# Side-chain requirements of a minibinder against an Up-regulated in Daf-2 domain-containing protein

A tryptophan set in a β-strand, with a histidine and a glycine nearby, marks the site examined here on a bacterial Up-regulated in Daf-2 domain-containing protein. An 87-residue helical minibinder was modelled against this surface and edited one position at a time. All structures were computed, and each effect was inferred by comparing predicted interfaces rather than measured.

Target sequence: MASSGYNSGATIYVTNNTGGNANIHLSHQYSDDTPQQGSWSRVPNGGNAGPLSVGYNTGFLRTGQDYWWIGIEVLDGPNGGSCYSSKGSADNPGKQCTLTSDDNGKTLHFSVDTETFVMTEMSGSCSTGMSAVSCALANSKDAEEIS

Starting binder sequence: SEEEKQLEKAIKALEQLEEHIAENGPPISLFVIAMFLEVFGVDVKSEAGKIALKALIDVSKDPENALEILRKGIARLKRRLAEARAQ

A model of the two together, with the target as the first chain:
Amino acid sequence: MASSGYNSGATIYVTNNTGGNANIHLSHQYSDDTPQQGSWSRVPNGGNAGPLSVGYNTGFLRTGQDYWWIGIEVLDGPNGGSCYSSKGSADNPGKQCTLTSDDNGKTLHFSVDTETFVMTEMSGSCSTGMSAVSCALANSKDAEEIS
Amino acid sequence: SEEEKQLEKAIKALEQLEEHIAENGPPISLFVIAMFLEVFGVDVKSEAGKIALKALIDVSKDPENALEILRKGIARLKRRLAEARAQ
């Protein structure tokens, strides 16, 4: 998804190390702007989800930090049937991990398994833990009650 | 108002999902689809969240019509937003 109005950008891939095929969702948010997000289905173990194009500002235009949130639904293998979501802050679903001018124009490869989301190719390298979550994040019964 | 904020968030979330599906095609699992709402901070218990979630469930059940379903859900949310702003 194109991000206009930013002075910097990067392209993100995430390696699936969960032990099985997985559906993967990645979100990046600069400051409190609209999140930039994507989803990829049946990514093989050892394969890459992506690309996600992200935009951010550096220098005088920077108004905040970068936040990352990943969700995974493991479809098979030893962890098949389980879902995981990255840990964030109290008021932000994403983990703060700030992109810099050194990241501008780069393709960055992150990785994820059932325990950790690692953002290693960023200049500031960081990581966050993964929490087991219900695969039924959306409750179809509640939705049917509306209709 | 909080209702207006939730409606705006839900509309933006469904619009991003629509763009994603148009570029990448369906199907997307319900878990992954629901992340589009959660990232925007849409409260799934809110009226806006329930409308949006219904659209997502319908997409998961009928992916061949995903874009039409999303467009109808977005239209419903926009109508509700216009009504809320008129008060």

In the starting model, the binder's second helix lay across the target's strands, bringing binder residues M35, E38 and V39 up to that tryptophan, W69. The first helix reached target residues P35 and Q37 to S39, while the third met the target's C-terminal helix. Each trial was compared with the reference, meaning the best design at that point, and an edit was carried forward only if it improved on it.

## 1. I57V

The predicted effect of I57V was that binding became neither stronger nor weaker. In the third helix, I57 had rested against target S140, whereas valine, shorter by one carbon, only grazed S140 and E144. That packing appeared to contribute little, and the starting design remained the reference.

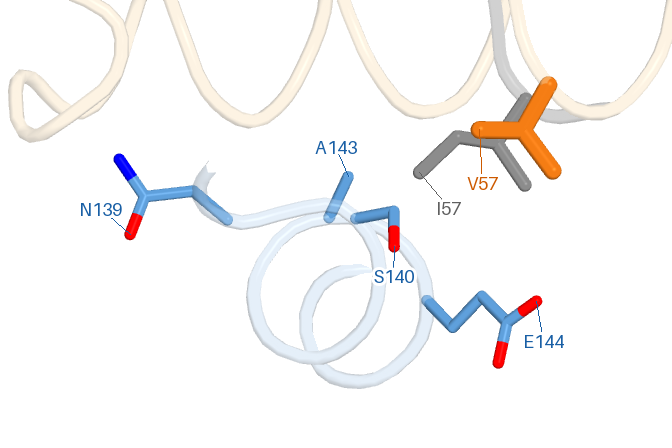
Close-up of I57V, with the old side chain in gray, the new one in orange and target residues N139, S140, A143 and E144 in blue. These views use one predicted model apiece and draw its polar contacts as dashes; the description keeps to bonds found in a majority of the models.

## 2. F36W

Predicted binding strength for the F36W variant was higher than for the reference. In the second helix, F36 had lain against target H25 and Q37. Tryptophan kept these contacts, extended to G38, and formed a hydrogen bond to S39 and a backbone hydrogen bond to Q37. Binder K54 also gained contact with target I146. A broader ring bearing an NH donor plausibly suited this polar stretch of strand. The edit was carried forward.

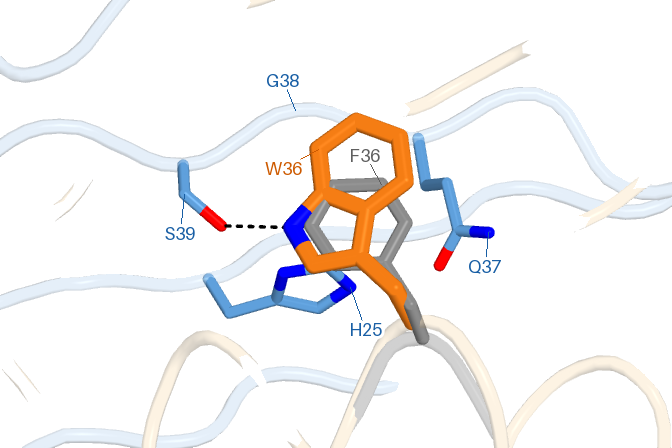
F36W beside target residues H25, Q37, G38 and S39.

## 3. E38D

Relative to the reference, E38D was predicted to favor complex formation with the target. E38, in the second helix, had only brushed target W69, whereas aspartate settled against it. Because the charge was unchanged, the benefit probably came from the fit of the shorter side chain. D38 joined W36 in the reference.

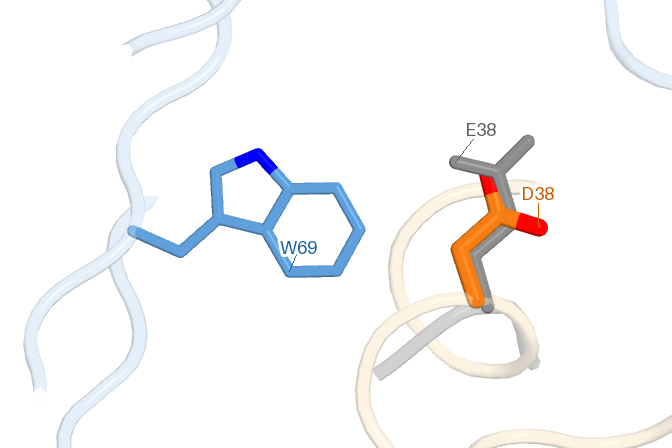
E38D beside target residue W69.

## 4. P27D

With P27D, predicted binding suffered. P27, in the loop before the second helix, had skimmed target S39 and S41. Aspartate made a backbone hydrogen bond to S41 and a salt bridge with R42, and binder F40 and V44 also gained contacts. However, binder Q16 lost its hydrogen bond to target Q37, while F31 and V32 parted from target C135 and N23, respectively. These losses may have outweighed the gains in this background, and proline stayed.

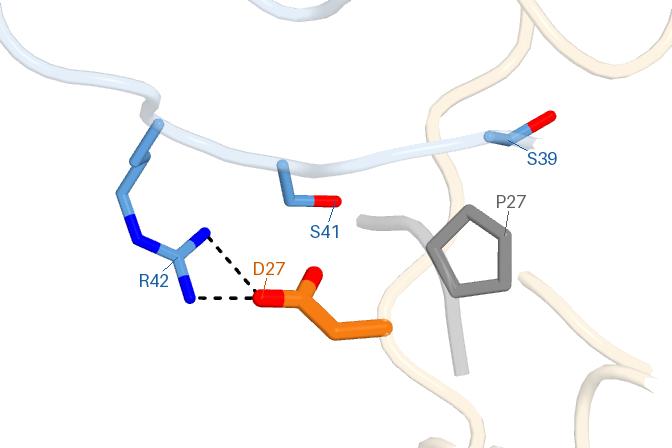
P27D beside target residues S39, S41 and R42.

## 5. V44L

The expected effect of V44L was that binding weakened. V44, in the loop after the second helix, had no consistent target contact, and leucine scarcely reached target L137. Binder L53 gained contact with L137, but M35 left target G71, and W36 lost a hydrogen bond that it made to target H25 in the reference. The added bulk may have disturbed the second helix. The edit was discarded.

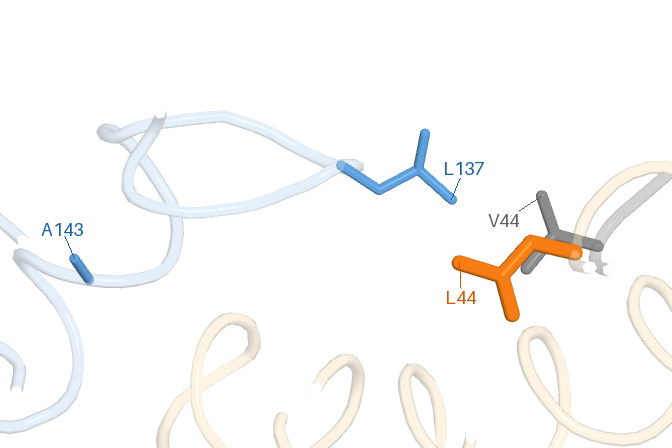
V44L with target residues L137 and A143.

## 6. M35Y

Predicted binding strength for the M35Y variant was far lower than for the reference. M35 had fitted among target H25, W69 and G71, but the tyrosine variant could not be placed reliably. A flexible methionine can occupy the space over a glycine, which may be too confined for a rigid phenol ring. Methionine was retained.

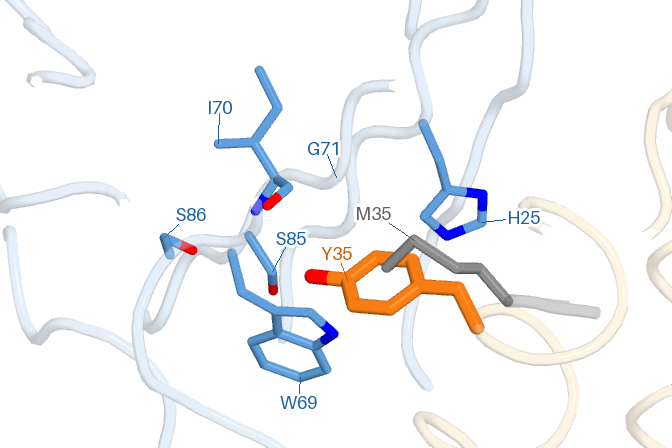
M35Y among target residues H25, W69, I70, G71, S85 and S86.

## 7. W36Q

Relative to the reference, W36Q was predicted to disfavor complex formation strongly. W36 had covered target H25 and Q37 to S39, with hydrogen bonds to H25 and S39, whereas the glutamine variant yielded no dependable arrangement of the complex. Glutamine can also donate hydrogen bonds, which suggested that this ability could not substitute for the ring. The reference was unchanged.

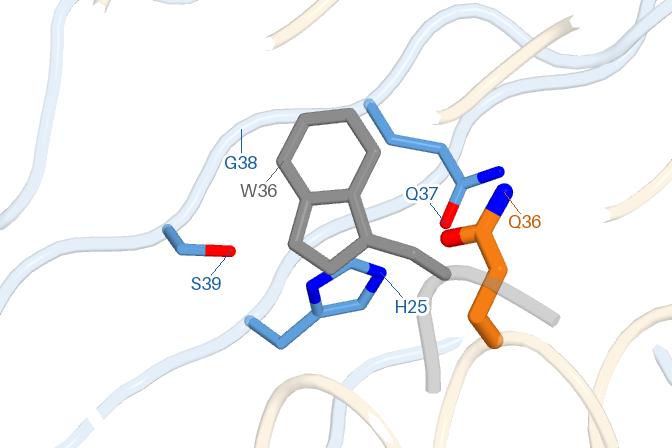
W36Q beside target residues H25, Q37, G38 and S39.

## 8. W36S

In the case of W36S, modelled binding suffered severely. Serine made only glancing contact with target H25 and Q37 and kept none of the tryptophan's hydrogen bonds. Binder V32 and F40 picked up contacts with that patch, while F31 lost target C135 and V39 lost target Q37. The neighbours apparently could not compensate for so small a side chain, and W36 stayed.

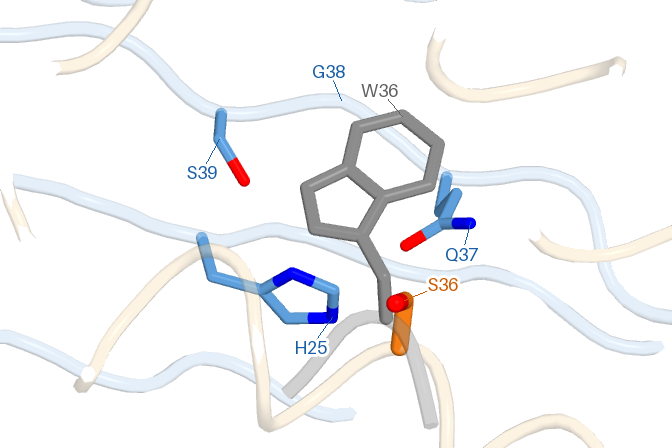
W36S beside target residues H25, Q37, G38 and S39.

## 9. F31V

The computed effect of F31V was that binding became much weaker. Near the start of the second helix, F31 had nestled among target G71, I72, E73, C83, V133 and C135. With valine, the binder's position was uncertain. A short, branched side chain probably could not span this largely nonpolar patch, and the edit was dropped.

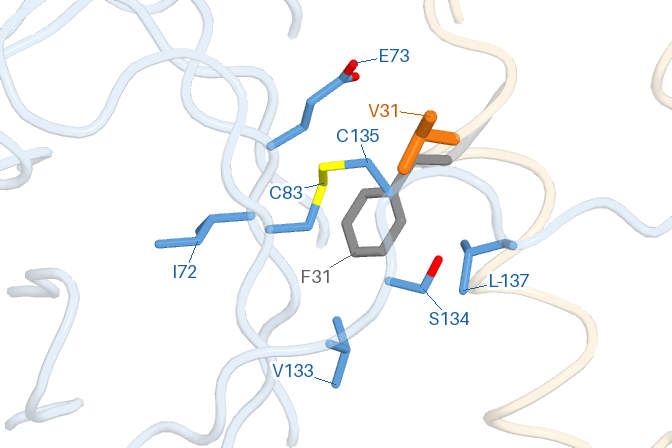
F31V among target residues I72, E73, C83, V133, S134, C135 and L137.

## 10. F40R

Computed binding strength for the F40R variant was far below that of the reference. F40, at the end of the second helix, had leaned on target T34 and P35, and no trustworthy placement emerged with arginine. Aromatic rings stack well on proline, an interaction that a flexible, charged side chain presumably failed to reproduce. Phenylalanine was kept.

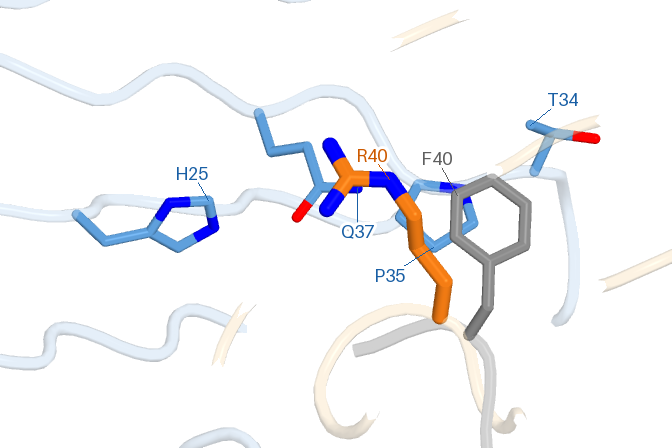
F40R, laid onto the earlier design's pose, with target residues H25, T34, P35 and Q37.

## 11. W36T

Relative to the reference, W36T was predicted to disfavor complex formation markedly. Threonine touched target Q37 and hydrogen-bonded to it, but gave up the tryptophan's contacts with H25, G38 and S39. Binder V32 gained target H25, while V39 lost target Q37. A local polar contact seemed a poor exchange for broad coverage of the strands, and the edit was set aside.

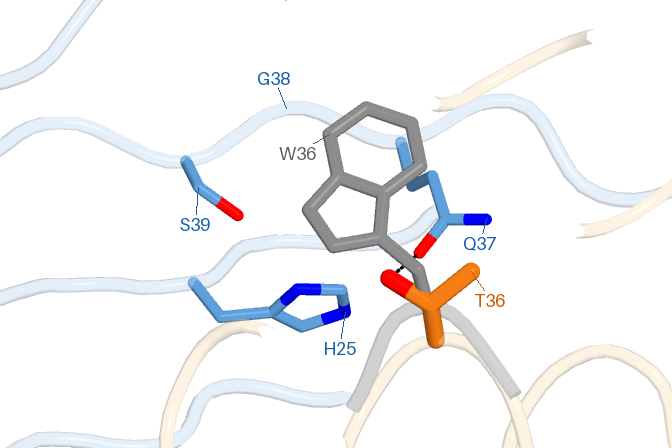
W36T beside target residues H25, Q37, G38 and S39.

## 12. H20Q

With H20Q, predicted binding suffered greatly. In the first helix, H20 had lain against target S39, and glutamine replaced this packing with a hydrogen bond to the S39 backbone. The flat imidazole may have offered a better fit, although the contacts did not explain the size of the loss. Histidine remained.

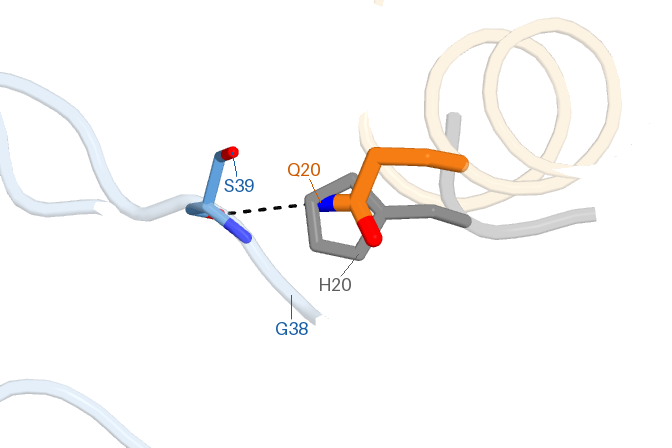
H20Q beside target residues G38 and S39.

## 13. W36F

W36F, which restored the starting residue with D38 now present, made predicted binding much weaker. Phenylalanine still met target H25, Q37 and S39, but lost G38 and the hydrogen bonds. Binder F31 and M35 also slipped from target C135 and G71, respectively. Together with the other variants at this position, this suggested that the indole's size and its NH donor both mattered. W36 was retained.

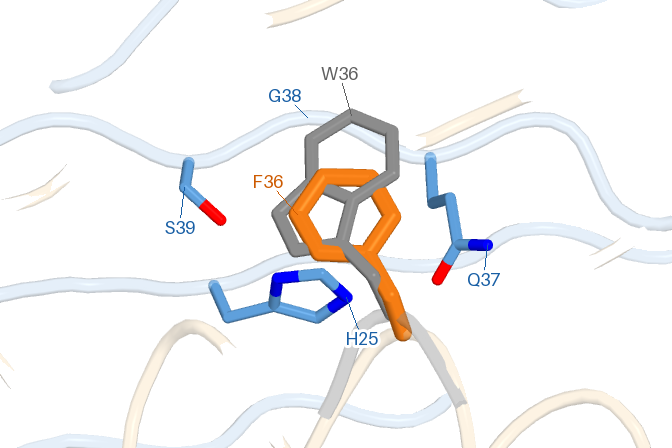
W36F beside target residues H25, Q37, G38 and S39.

## 14. L30A

Predicted binding strength for the L30A variant was lower than for the reference. L30, at the start of the second helix, had no persistent target contact in the reference, and alanine only grazed target L137. Binder W36 lost its hydrogen bond to target H25, so leucine may have helped indirectly to position the helix. The edit was not kept.

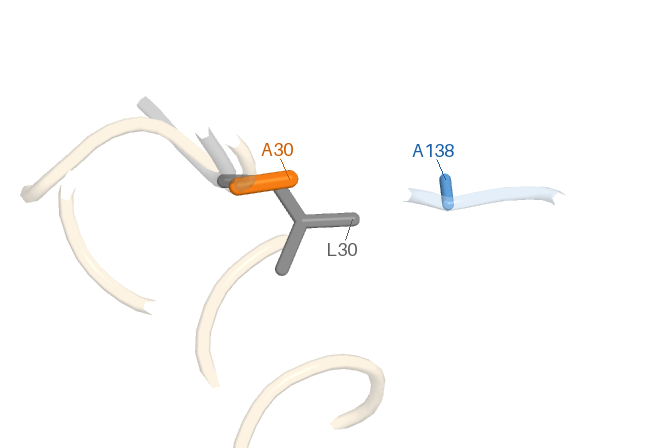
L30A with target residue A138.

## 15. K45I

Relative to the reference, K45I was predicted to disfavor complex formation. Neither residue at this loop position engaged the target consistently. Binder F40 gained target Q37, but F31 lost target C135, M35 lost target G71, and W36 lost its hydrogen bond to target H25. A branched, hydrophobic residue may have altered the loop and thereby the seating of the adjoining helix. Lysine stayed.

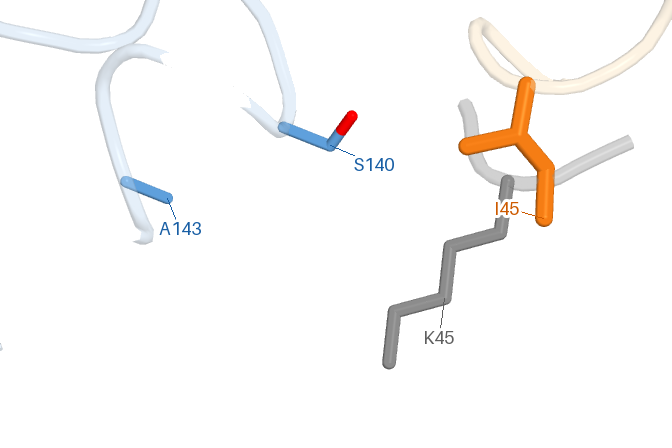
K45I with target residues S140 and A143.

## 16. I33M

In the case of I33M, predicted binding improved. Neither isoleucine nor methionine at this second-helix position made lasting contact with the target, although the neighbouring binder residue V32 gained contact with target H25. Altered packing within the binder was a possible cause, but the contacts could not establish it. M33 was carried forward with W36 and D38.

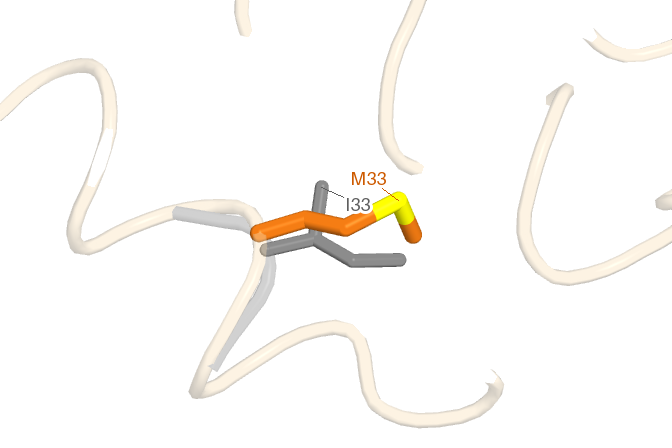
Close-up of I33M, with no target residue near enough to be drawn.

## 17. P27D

The effect of P27D, now made alongside M33, was that predicted binding became much stronger. Aspartate again replaced proline's faint contacts with a backbone hydrogen bond to target S41 and a salt bridge with R42. Binder H20, L30 and V32 lost contact with target G38, L137 and S39, respectively, but the particular losses of trial 4 did not recur.

The two backgrounds differed only at position 33, so methionine may have allowed the loop to reach target R42 at less cost to the rest of the interface. D27 entered the reference.

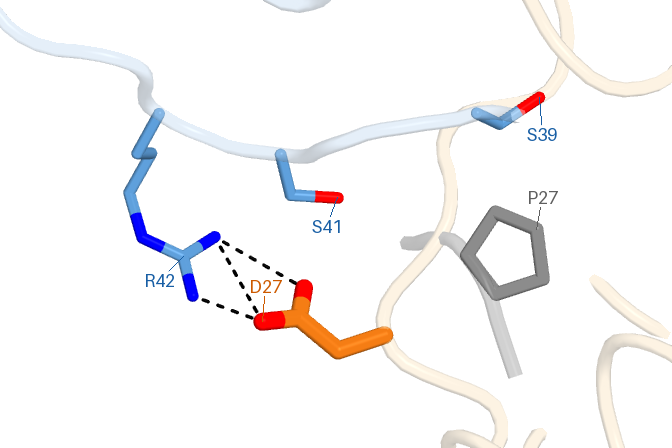
P27D with target residues S39, S41 and R42.

## 18. F40Q

Predicted binding strength for the F40Q variant was far lower than for the reference. Where phenylalanine had rested on target T34 and P35, glutamine merely brushed these residues and Q37. The binder shifted, and its M35 and D38 came away from target W69. As with arginine, the result suggested that a nonpolar ring held this end of the helix in place. F40 was retained.

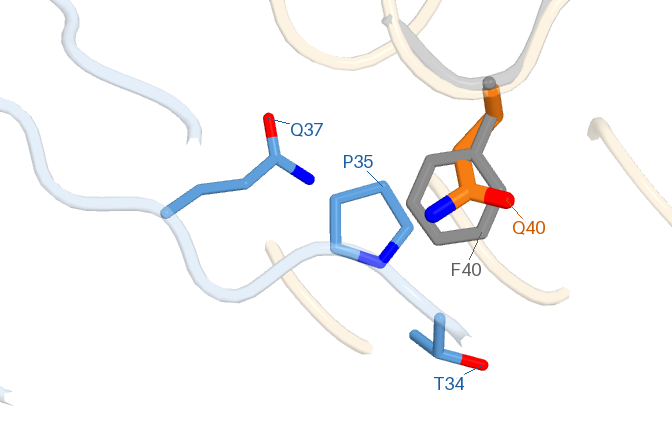
F40Q beside target residues T34, P35 and Q37.

## The final design and the preferences of the site

The best design overall came from trial 17. It carried P27D, I33M, F36W and E38D, had a confidently modelled interface, and was predicted to bind far better than the starting design.

Final binder sequence: SEEEKQLEKAIKALEQLEEHIAENGPDISLFVMAMWLDVFGVDVKSEAGKIALKALIDVSKDPENALEILRKGIARLKRRLAEARAQ

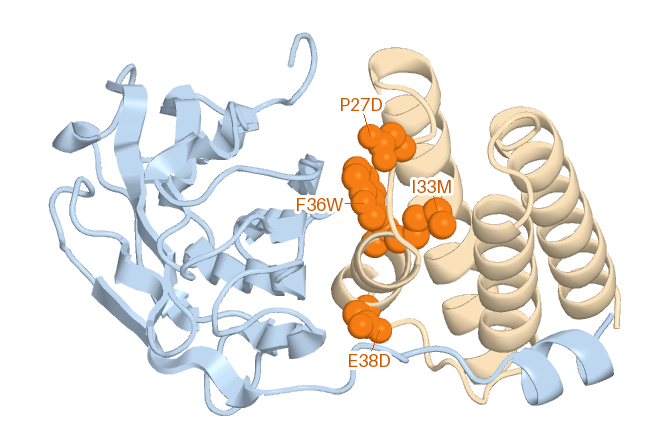
The whole final complex, with the target in pale blue, the binder in pale orange and the side chains that differ from the start as orange spheres.

The predictions favored an interface carried by large side chains along the binder's second helix. F31 supplied an aromatic ring for the patch around target I72, C83 and V133, and M35 a flexible, nonpolar chain between target H25 and W69. W36 combined broad packing with hydrogen bonds to target H25 and S39, while F40 set a ring against target T34 and P35.

Around this core, the models preferred histidine at binder position 20 against target S39, and the shorter acid at 38 against target W69. Aspartate at 27, paired with target R42, was favored only with methionine at 33. Binder Q16, S29, V32 and V39 also made contacts but were never varied, and position 57 tolerated valine.

The predictions argued most strongly against replacing binder W36 with smaller residues, shrinking F31, placing tyrosine at 35 or glutamine at 20, and making position 40 polar or charged. They also disfavored L30A, V44L and K45I, indicating that positions with little direct contact could still influence how the binder sat on the target.